The target was a helix-turn-helix domain protein from Planococcaceae. Its binding site was a mostly helical surface on which hydrophobic side chains lay among polar and charged ones.

Target sequence: MKKIQGIENLLIYLNSKECPMTEAQIRNLITLRTIPHSQPFGDMLIFDKDHIDWWVTEQRNQLSRLTE

Starting antibody Fv: VH: EVQLVESGAEVKKPGSSVKVSCKASGGTSRRLILSWVRQAPGQGLEWMGRIDTSDDDTRYAQKFQGRVTITADESTSTAYMELSSLRSEDTAVYYCARTITLFFFFIIAYWGQGTTVTVSS VL: QSALTQPASVSGSLGQSVTISCTGTSSDDEGLDPSSWYQQHPGKAPNLMIYDEKRLRGVSNRFSGSKSGNTASLTISGLQAEDEADYYCSSDDDLTYQVFGGGTKLTVL

Residues are numbered sequentially along each chain, and those given no heavy-chain or light-chain label belong to the target. All structures and outcomes were computed predictions, untested by experiment. Each candidate was made from the best design so far, called the parent, and compared with it.

The first candidate combined heavy-chain L102V in CDR-H3 with light-chain R57Q in CDR-L2. The leucine had touched target Gln59, Gln62 and Leu63, while the arginine had touched Glu68 and hydrogen-bonded to the backbone of Arg65 and Leu66. Recognition of the target was predicted to continue about unaltered. Valine reached only Leu63, and glutamine traded Glu68 for Thr67 but kept the backbone bonds, which apparently did not require arginine.

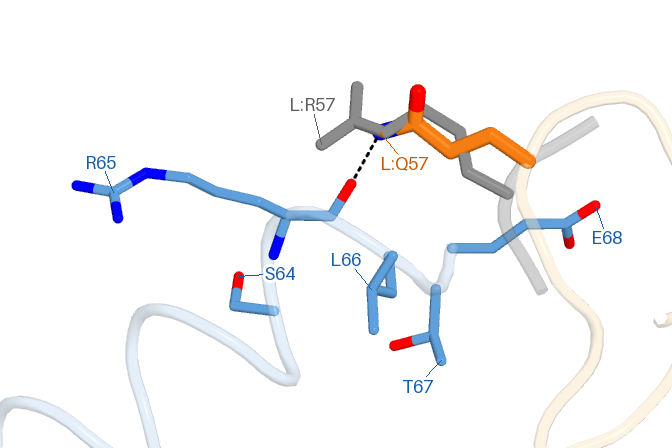
Light-chain R57Q is shown near target Arg65 to Glu68, with the old side chain gray, the new one orange and target residues blue. The close-ups each come from a single predicted structure, whose polar contacts are dashed; a bond that most other predictions lack is treated as absent in the text.

Heavy-chain F103E replaced a CDR-H3 ring that lay against Cys19, Trp55, Gln59 and Arg60, at a position whose backbone bonded to Gln59. The prediction was unfavorable. The complex could not be placed reliably, but a carboxylate would plausibly be costly to bury where a nonpolar ring had fitted.

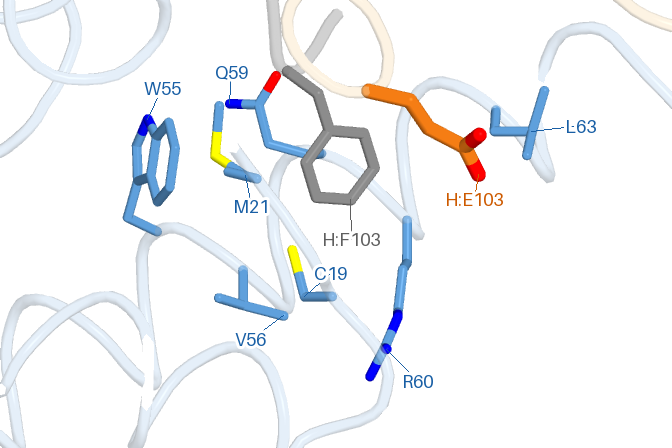
Heavy-chain F103E is shown with target Cys19, Trp55, Gln59 and Arg60.

Heavy-chain L102I changed the leucine beside Gln59, Gln62 and Leu63 to its isomer. This variant was expected to bind more strongly and became the parent. Isoleucine touched only Gln62 and Leu63, so the gain probably came from a better hydrophobic fit rather than wider contact.

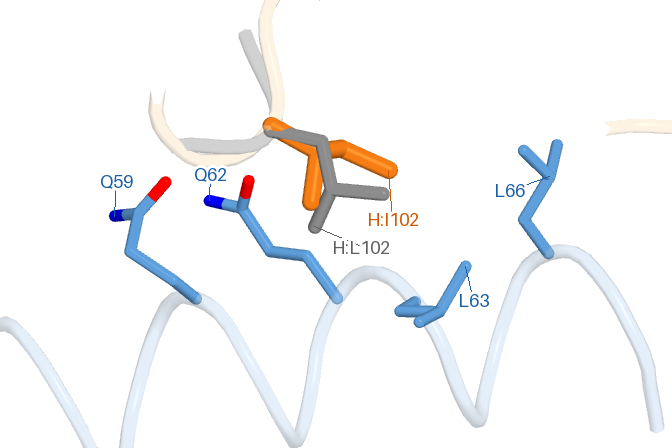
Heavy-chain L102I is shown with target Gln59, Gln62 and Leu63.

The next candidate joined heavy-chain I102N to light-chain Y51F and L95H. The isoleucine had touched Gln62 and Leu63, the framework tyrosine Leu63, and the CDR-L3 leucine Gln25 and Asn28. The computed change in binding was a large decrease. No dependable pose emerged. A polar amide facing Leu63 was a plausible cause, though no edit was isolated.

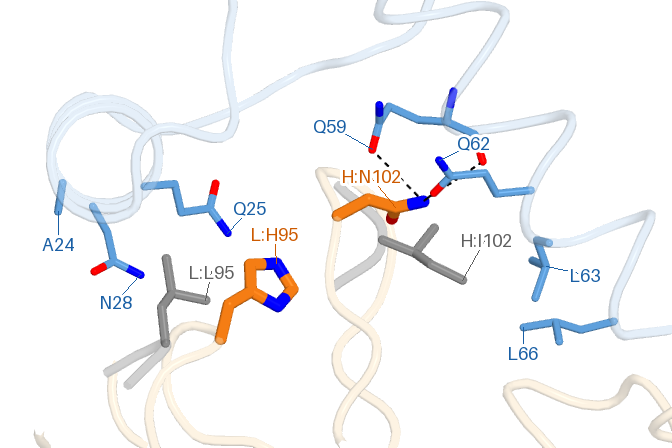
Heavy-chain I102N and light-chain L95H are shown with target Gln25, Asn28, Gln62 and Leu63.

Heavy-chain F104A removed a ring that met Met21 and Gln25, and light-chain K54R replaced a CDR-L2 lysine lying against Leu63 and Thr67. The verdict on predicted binding was an improvement, and both edits were carried forward. Alanine still touched Gln25 and arginine kept the lysine's partners, while Met21 lost contact with heavy-chain positions 103 and 104. The ring may have crowded the site, but neither edit could be credited alone.

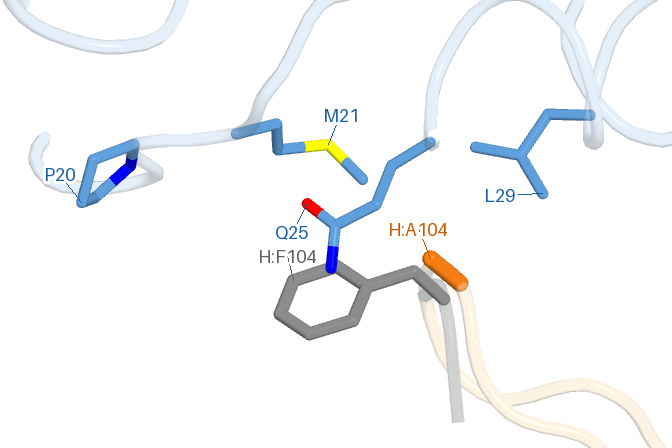
Heavy-chain F104A is shown with target Met21, Gln25 and Leu29.

Heavy-chain A104E then put an acid in place of the methyl group beside Gln25. With this edit, modelled binding was maintained, and the parent stayed. Glutamate hydrogen-bonded to Gln25 and reached Leu29, but heavy-chain Phe103 lost Arg60. That loss and the cost of desolvating a charge may have offset the new contacts.

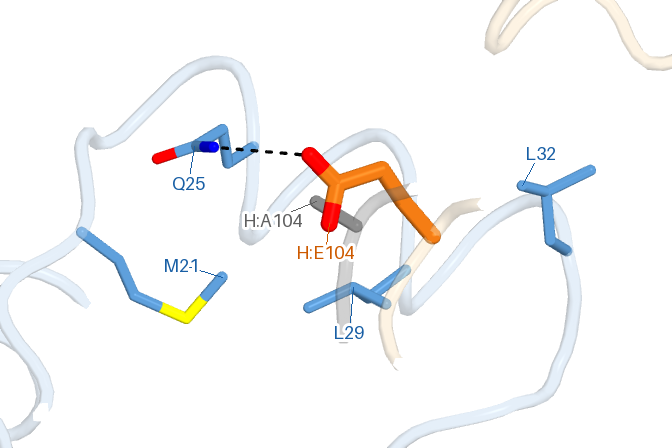
Heavy-chain A104E is shown with target Gln25 and Leu29.

Heavy-chain R31L in CDR-H1 came with light-chain R54W and L56M. The old residues had, respectively, bonded to the Leu32 backbone, touched Leu63 and Thr67, and rested on Leu66. Recognition was predicted to remain much the same. The new leucine made no lasting contact, tryptophan kept Leu63 and methionine kept Leu66. Light-chain Leu95 gained Leu32 as light-chain Tyr51 lost Leu63, so the changes may have balanced.

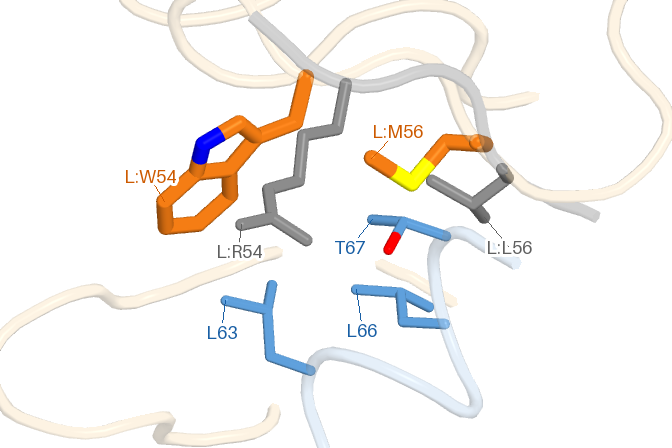
Light-chain R54W and L56M are shown with target Leu63, Leu66 and Thr67.

Heavy-chain R31N, with light-chain L56I and L95D, altered residues that met the Leu32 backbone, Leu66 and Asn28, respectively. Together they had little computed effect. Asparagine lost the bond and aspartate only grazed Ala24 and Asn28, but isoleucine held Leu66, joined by light-chain Tyr51. The backbone bond from heavy-chain Arg31 again seemed dispensable.

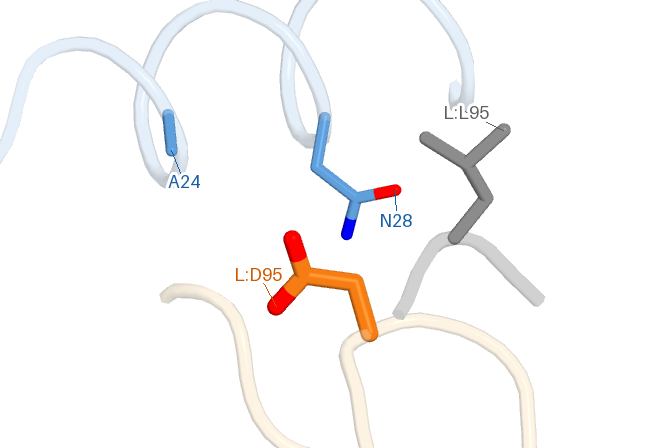
Light-chain L95D is shown with target Ala24 and Asn28.

Heavy-chain F103M and A104T replaced the ring against Cys19, Trp55, Gln59 and Arg60 and the alanine against Gln25. This variant was expected to bind far more weakly than the parent. Its placement was too uncertain to assign contacts. Flexible methionine may have been a poor substitute for a flat ring, although threonine could have contributed.

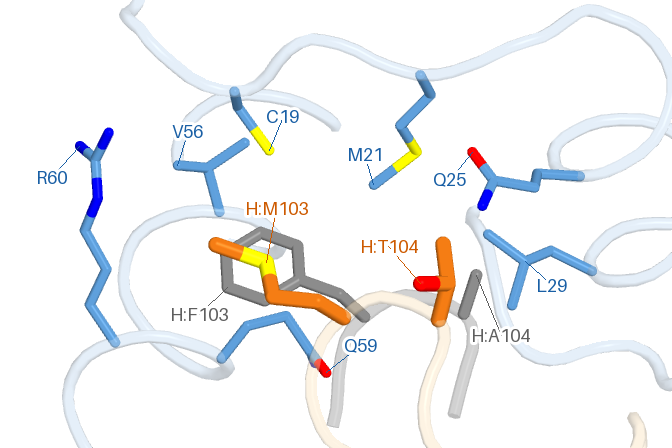
Heavy-chain F103M and A104T are shown with target Cys19, Gln25, Gln59 and Arg60.

Heavy-chain R50E reversed the charge of a CDR-H2 residue that only brushed Leu32. The predicted change in binding was a decrease. Glutamate made no persistent target contact, so the contacts offered little explanation. Altered electrostatics or poorer support for nearby loops were possibilities.

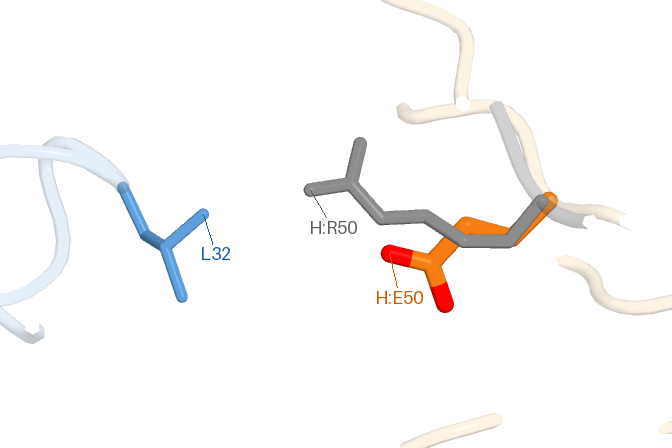
Heavy-chain R50E is shown with target Leu32.

Light-chain R54Q removed the charge from the side chain lying along Leu63 and Thr67. Modelled binding held steady. Glutamine kept only Thr67, and light-chain Asp94 gained a hydrogen bond to Asn28. A positive charge thus seemed unnecessary at the edited position.

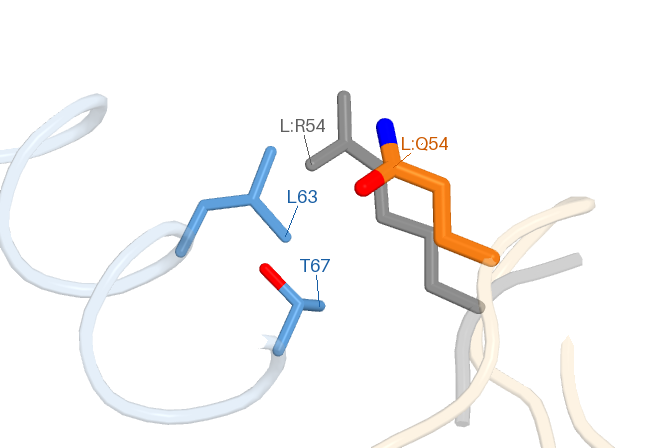
Light-chain R54Q is shown with target Leu63 and Thr67.

Heavy-chain F103Y added a hydroxyl to the ring beside Cys19, Trp55, Gln59 and Arg60, while light-chain L56M replaced the leucine on Leu66. With both applied, predicted binding was reduced. Tyrosine lost Arg60 but kept the other contacts, and methionine retained Leu66. Because L56M had appeared in a neutral candidate, the likelier cause was a hydroxyl that fitted poorly.

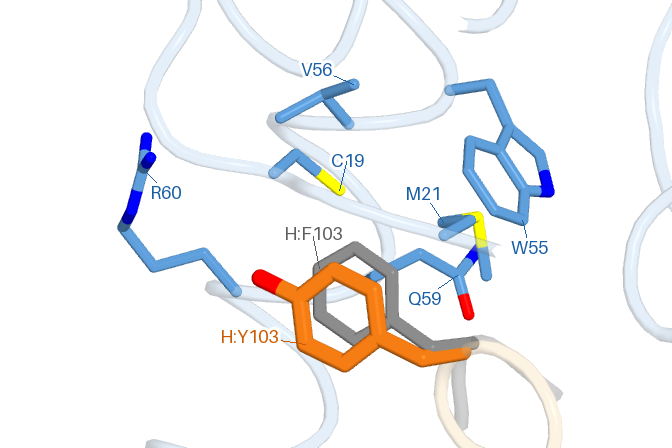
Heavy-chain F103Y is shown with target Cys19, Trp55, Gln59 and Arg60.

Light-chain R55Y replaced a CDR-L2 arginine in glancing contact with Thr67. Recognition was predicted to deteriorate. Tyrosine reached Cys19 and bonded to the Pro20 backbone, and heavy-chain Ala109 and Tyr110 met Leu66. However, heavy-chain Asp55 lost its salt bridge to Arg33, and light-chain Arg54 left Leu63 and Thr67. The binder apparently shifted, giving up more than it gained.

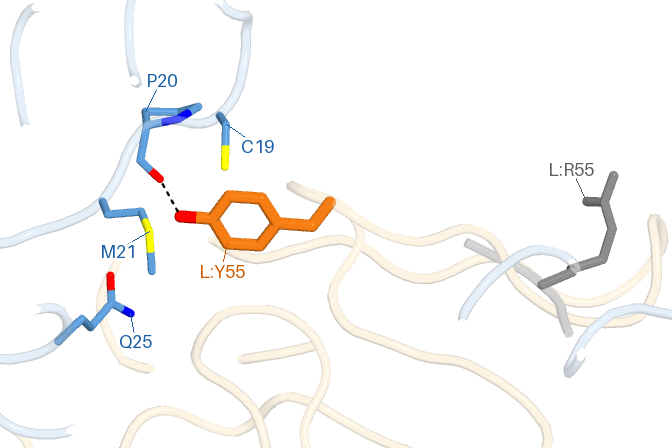
Light-chain R55Y is shown near target Cys19 and Pro20, with the old binder laid onto the new pose.

Heavy-chain I100L and T101L changed a CDR-H3 isoleucine on Leu66 and a threonine that scarcely reached Thr34, Gln59 and Gln62. The prediction was favorable, and both edits entered the parent. Heavy-chain Leu100 kept Leu66, and heavy-chain Leu101 settled against Leu32 and Thr34. Heavy-chain Ser54 also bonded to Arg33, and heavy-chain Ile107 met Leu66. Fuller hydrophobic packing probably helped, though the edits were not separated.

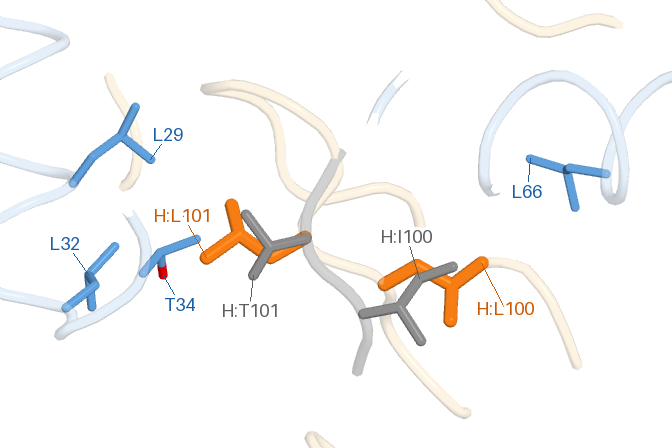
Heavy-chain I100L and T101L are shown with target Leu29, Leu32, Thr34 and Leu66.

Heavy-chain I102Q and Y110W replaced the isoleucine on Gln62 and Leu63 and a CDR-H3 tyrosine that skimmed Leu66. Much weaker binding was expected of this variant. Glutamine kept Leu63 and bonded to the Gln59 backbone, while tryptophan engaged Leu66 and heavy-chain Ile107 lost it. As with I102N, an amide may have been ill suited to this spot, but again it was not the only edit.

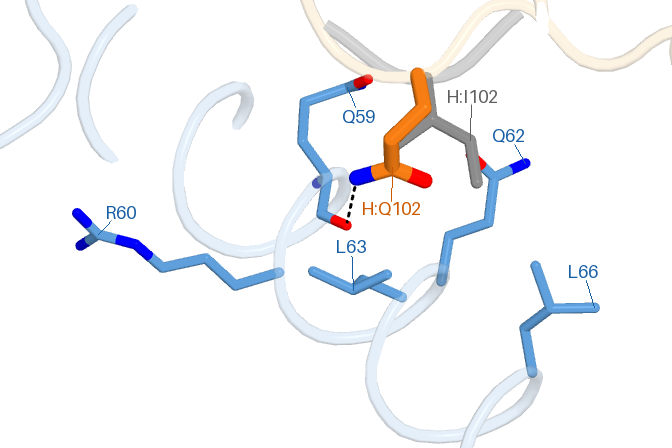
Heavy-chain I102Q is shown with target Gln59, Gln62 and Leu63.

Light-chain R54H exchanged the arginine on Leu63 and Thr67 for a shorter, ring-bearing residue. There was essentially no computed change in binding. Histidine touched only Thr67, and heavy-chain Ser54 lost its bond to Arg33, suggesting that neither lost contact was critical.

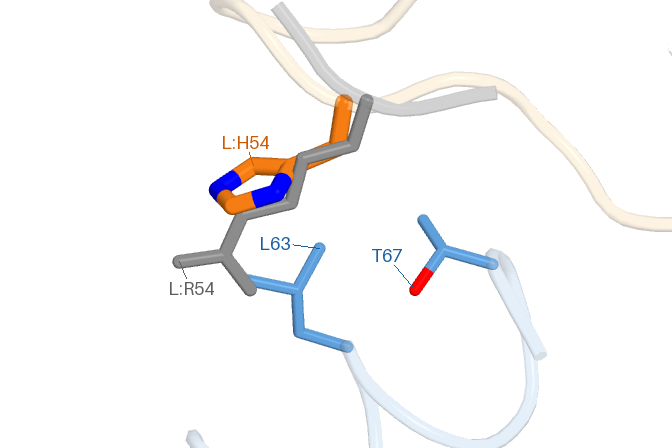
Light-chain R54H is shown with target Leu63 and Thr67.

Light-chain E30D shortened a CDR-L1 acid that had no regular partner on the target. The predicted verdict was steady binding, and the parent was retained. Aspartate likewise stayed clear of the target, and keeping the charge presumably left little to change.

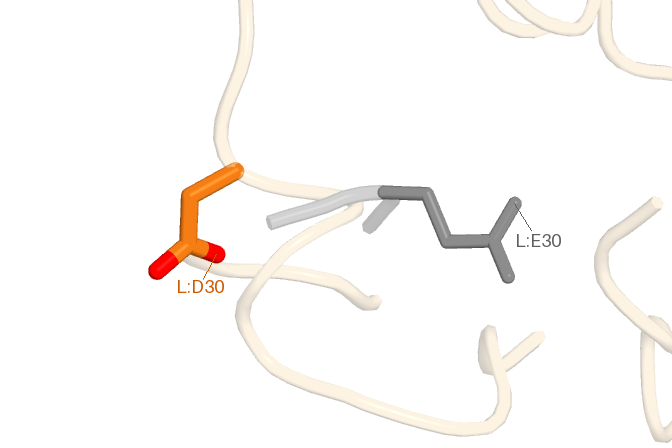
Light-chain E30D is shown with the old binder laid onto the new pose and no target residue near enough to draw.

Heavy-chain R30S and F105D were combined with light-chain S35V. Among these CDR-H1, CDR-H3 and CDR-L1 residues, the phenylalanine had grazed Gln25 and the others had no stable target contact. With the edits applied, modelled binding was enhanced, and all were kept. None of the new residues consistently touched the target, while heavy-chain Leu101 lost Leu32 and heavy-chain Ile107 lost Leu66. The contacts did not explain the gain.

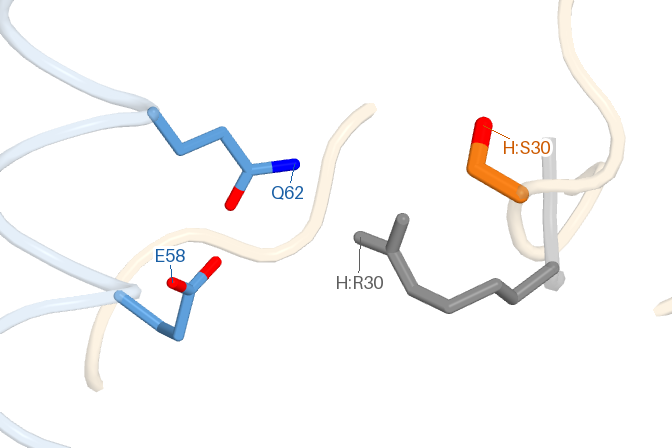
Heavy-chain R30S is shown with target Glu58 and Gln62.

This candidate was the best overall, predicted to be far better than the start and to form a confidently modelled interface. It carried heavy-chain R30S, I100L, T101L, L102I, F104A and F105D, with light-chain S35V and K54R.

Final sequence: VH: EVQLVESGAEVKKPGSSVKVSCKASGGTSSRLILSWVRQAPGQGLEWMGRIDTSDDDTRYAQKFQGRVTITADESTSTAYMELSSLRSEDTAVYYCARTLLIFADFIIAYWGQGTTVTVSS VL: QSALTQPASVSGSLGQSVTISCTGTSSDDEGLDPVSWYQQHPGKAPNLMIYDERRLRGVSNRFSGSKSGNTASLTISGLQAEDEADYYCSSDDDLTYQVFGGGTKLTVL

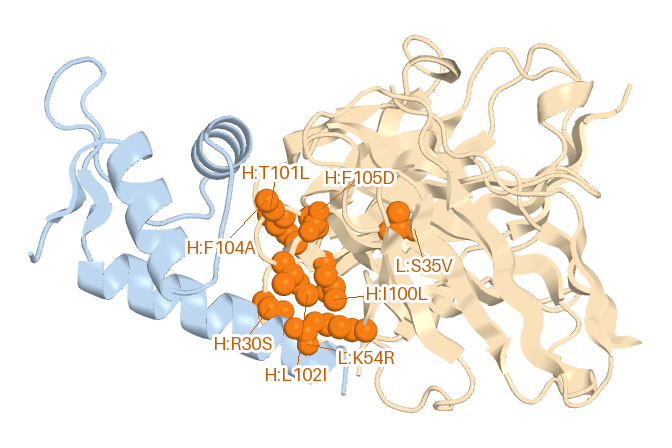
The final complex is shown with the target pale blue, the binder pale orange and the side chains that differ from the start as orange spheres.

Against this target, the predictions favored a hydrophobic CDR-H3 of a particular shape. Heavy-chain position 103 was best served by phenylalanine against Cys19, Trp55, Gln59 and Arg60, and heavy-chain position 102 by isoleucine against Gln62 and Leu63. Leucines at heavy-chain positions 100 and 101, favored as a pair, covered Leu66, Leu29 and Thr34 in the final model, while heavy-chain position 104 needed no large ring.

Around this core, the favored design kept heavy-chain Phe106 on Leu32 and the salt bridge from heavy-chain Asp55 to Arg33. CDR-L2 followed the target from Leu63 to Glu68, with backbone hydrogen bonds, a nonpolar side chain at light-chain position 56 and a salt bridge from light-chain Arg55 to Glu68. Light-chain position 54 and heavy-chain position 31 tolerated varied chemistry.

The predictions disfavored every candidate that replaced heavy-chain Phe103 or put an amide at heavy-chain position 102, as well as heavy-chain R50E and light-chain R55Y. They favored preserving the nonpolar fit of the core over adding a hydrogen bond at its expense.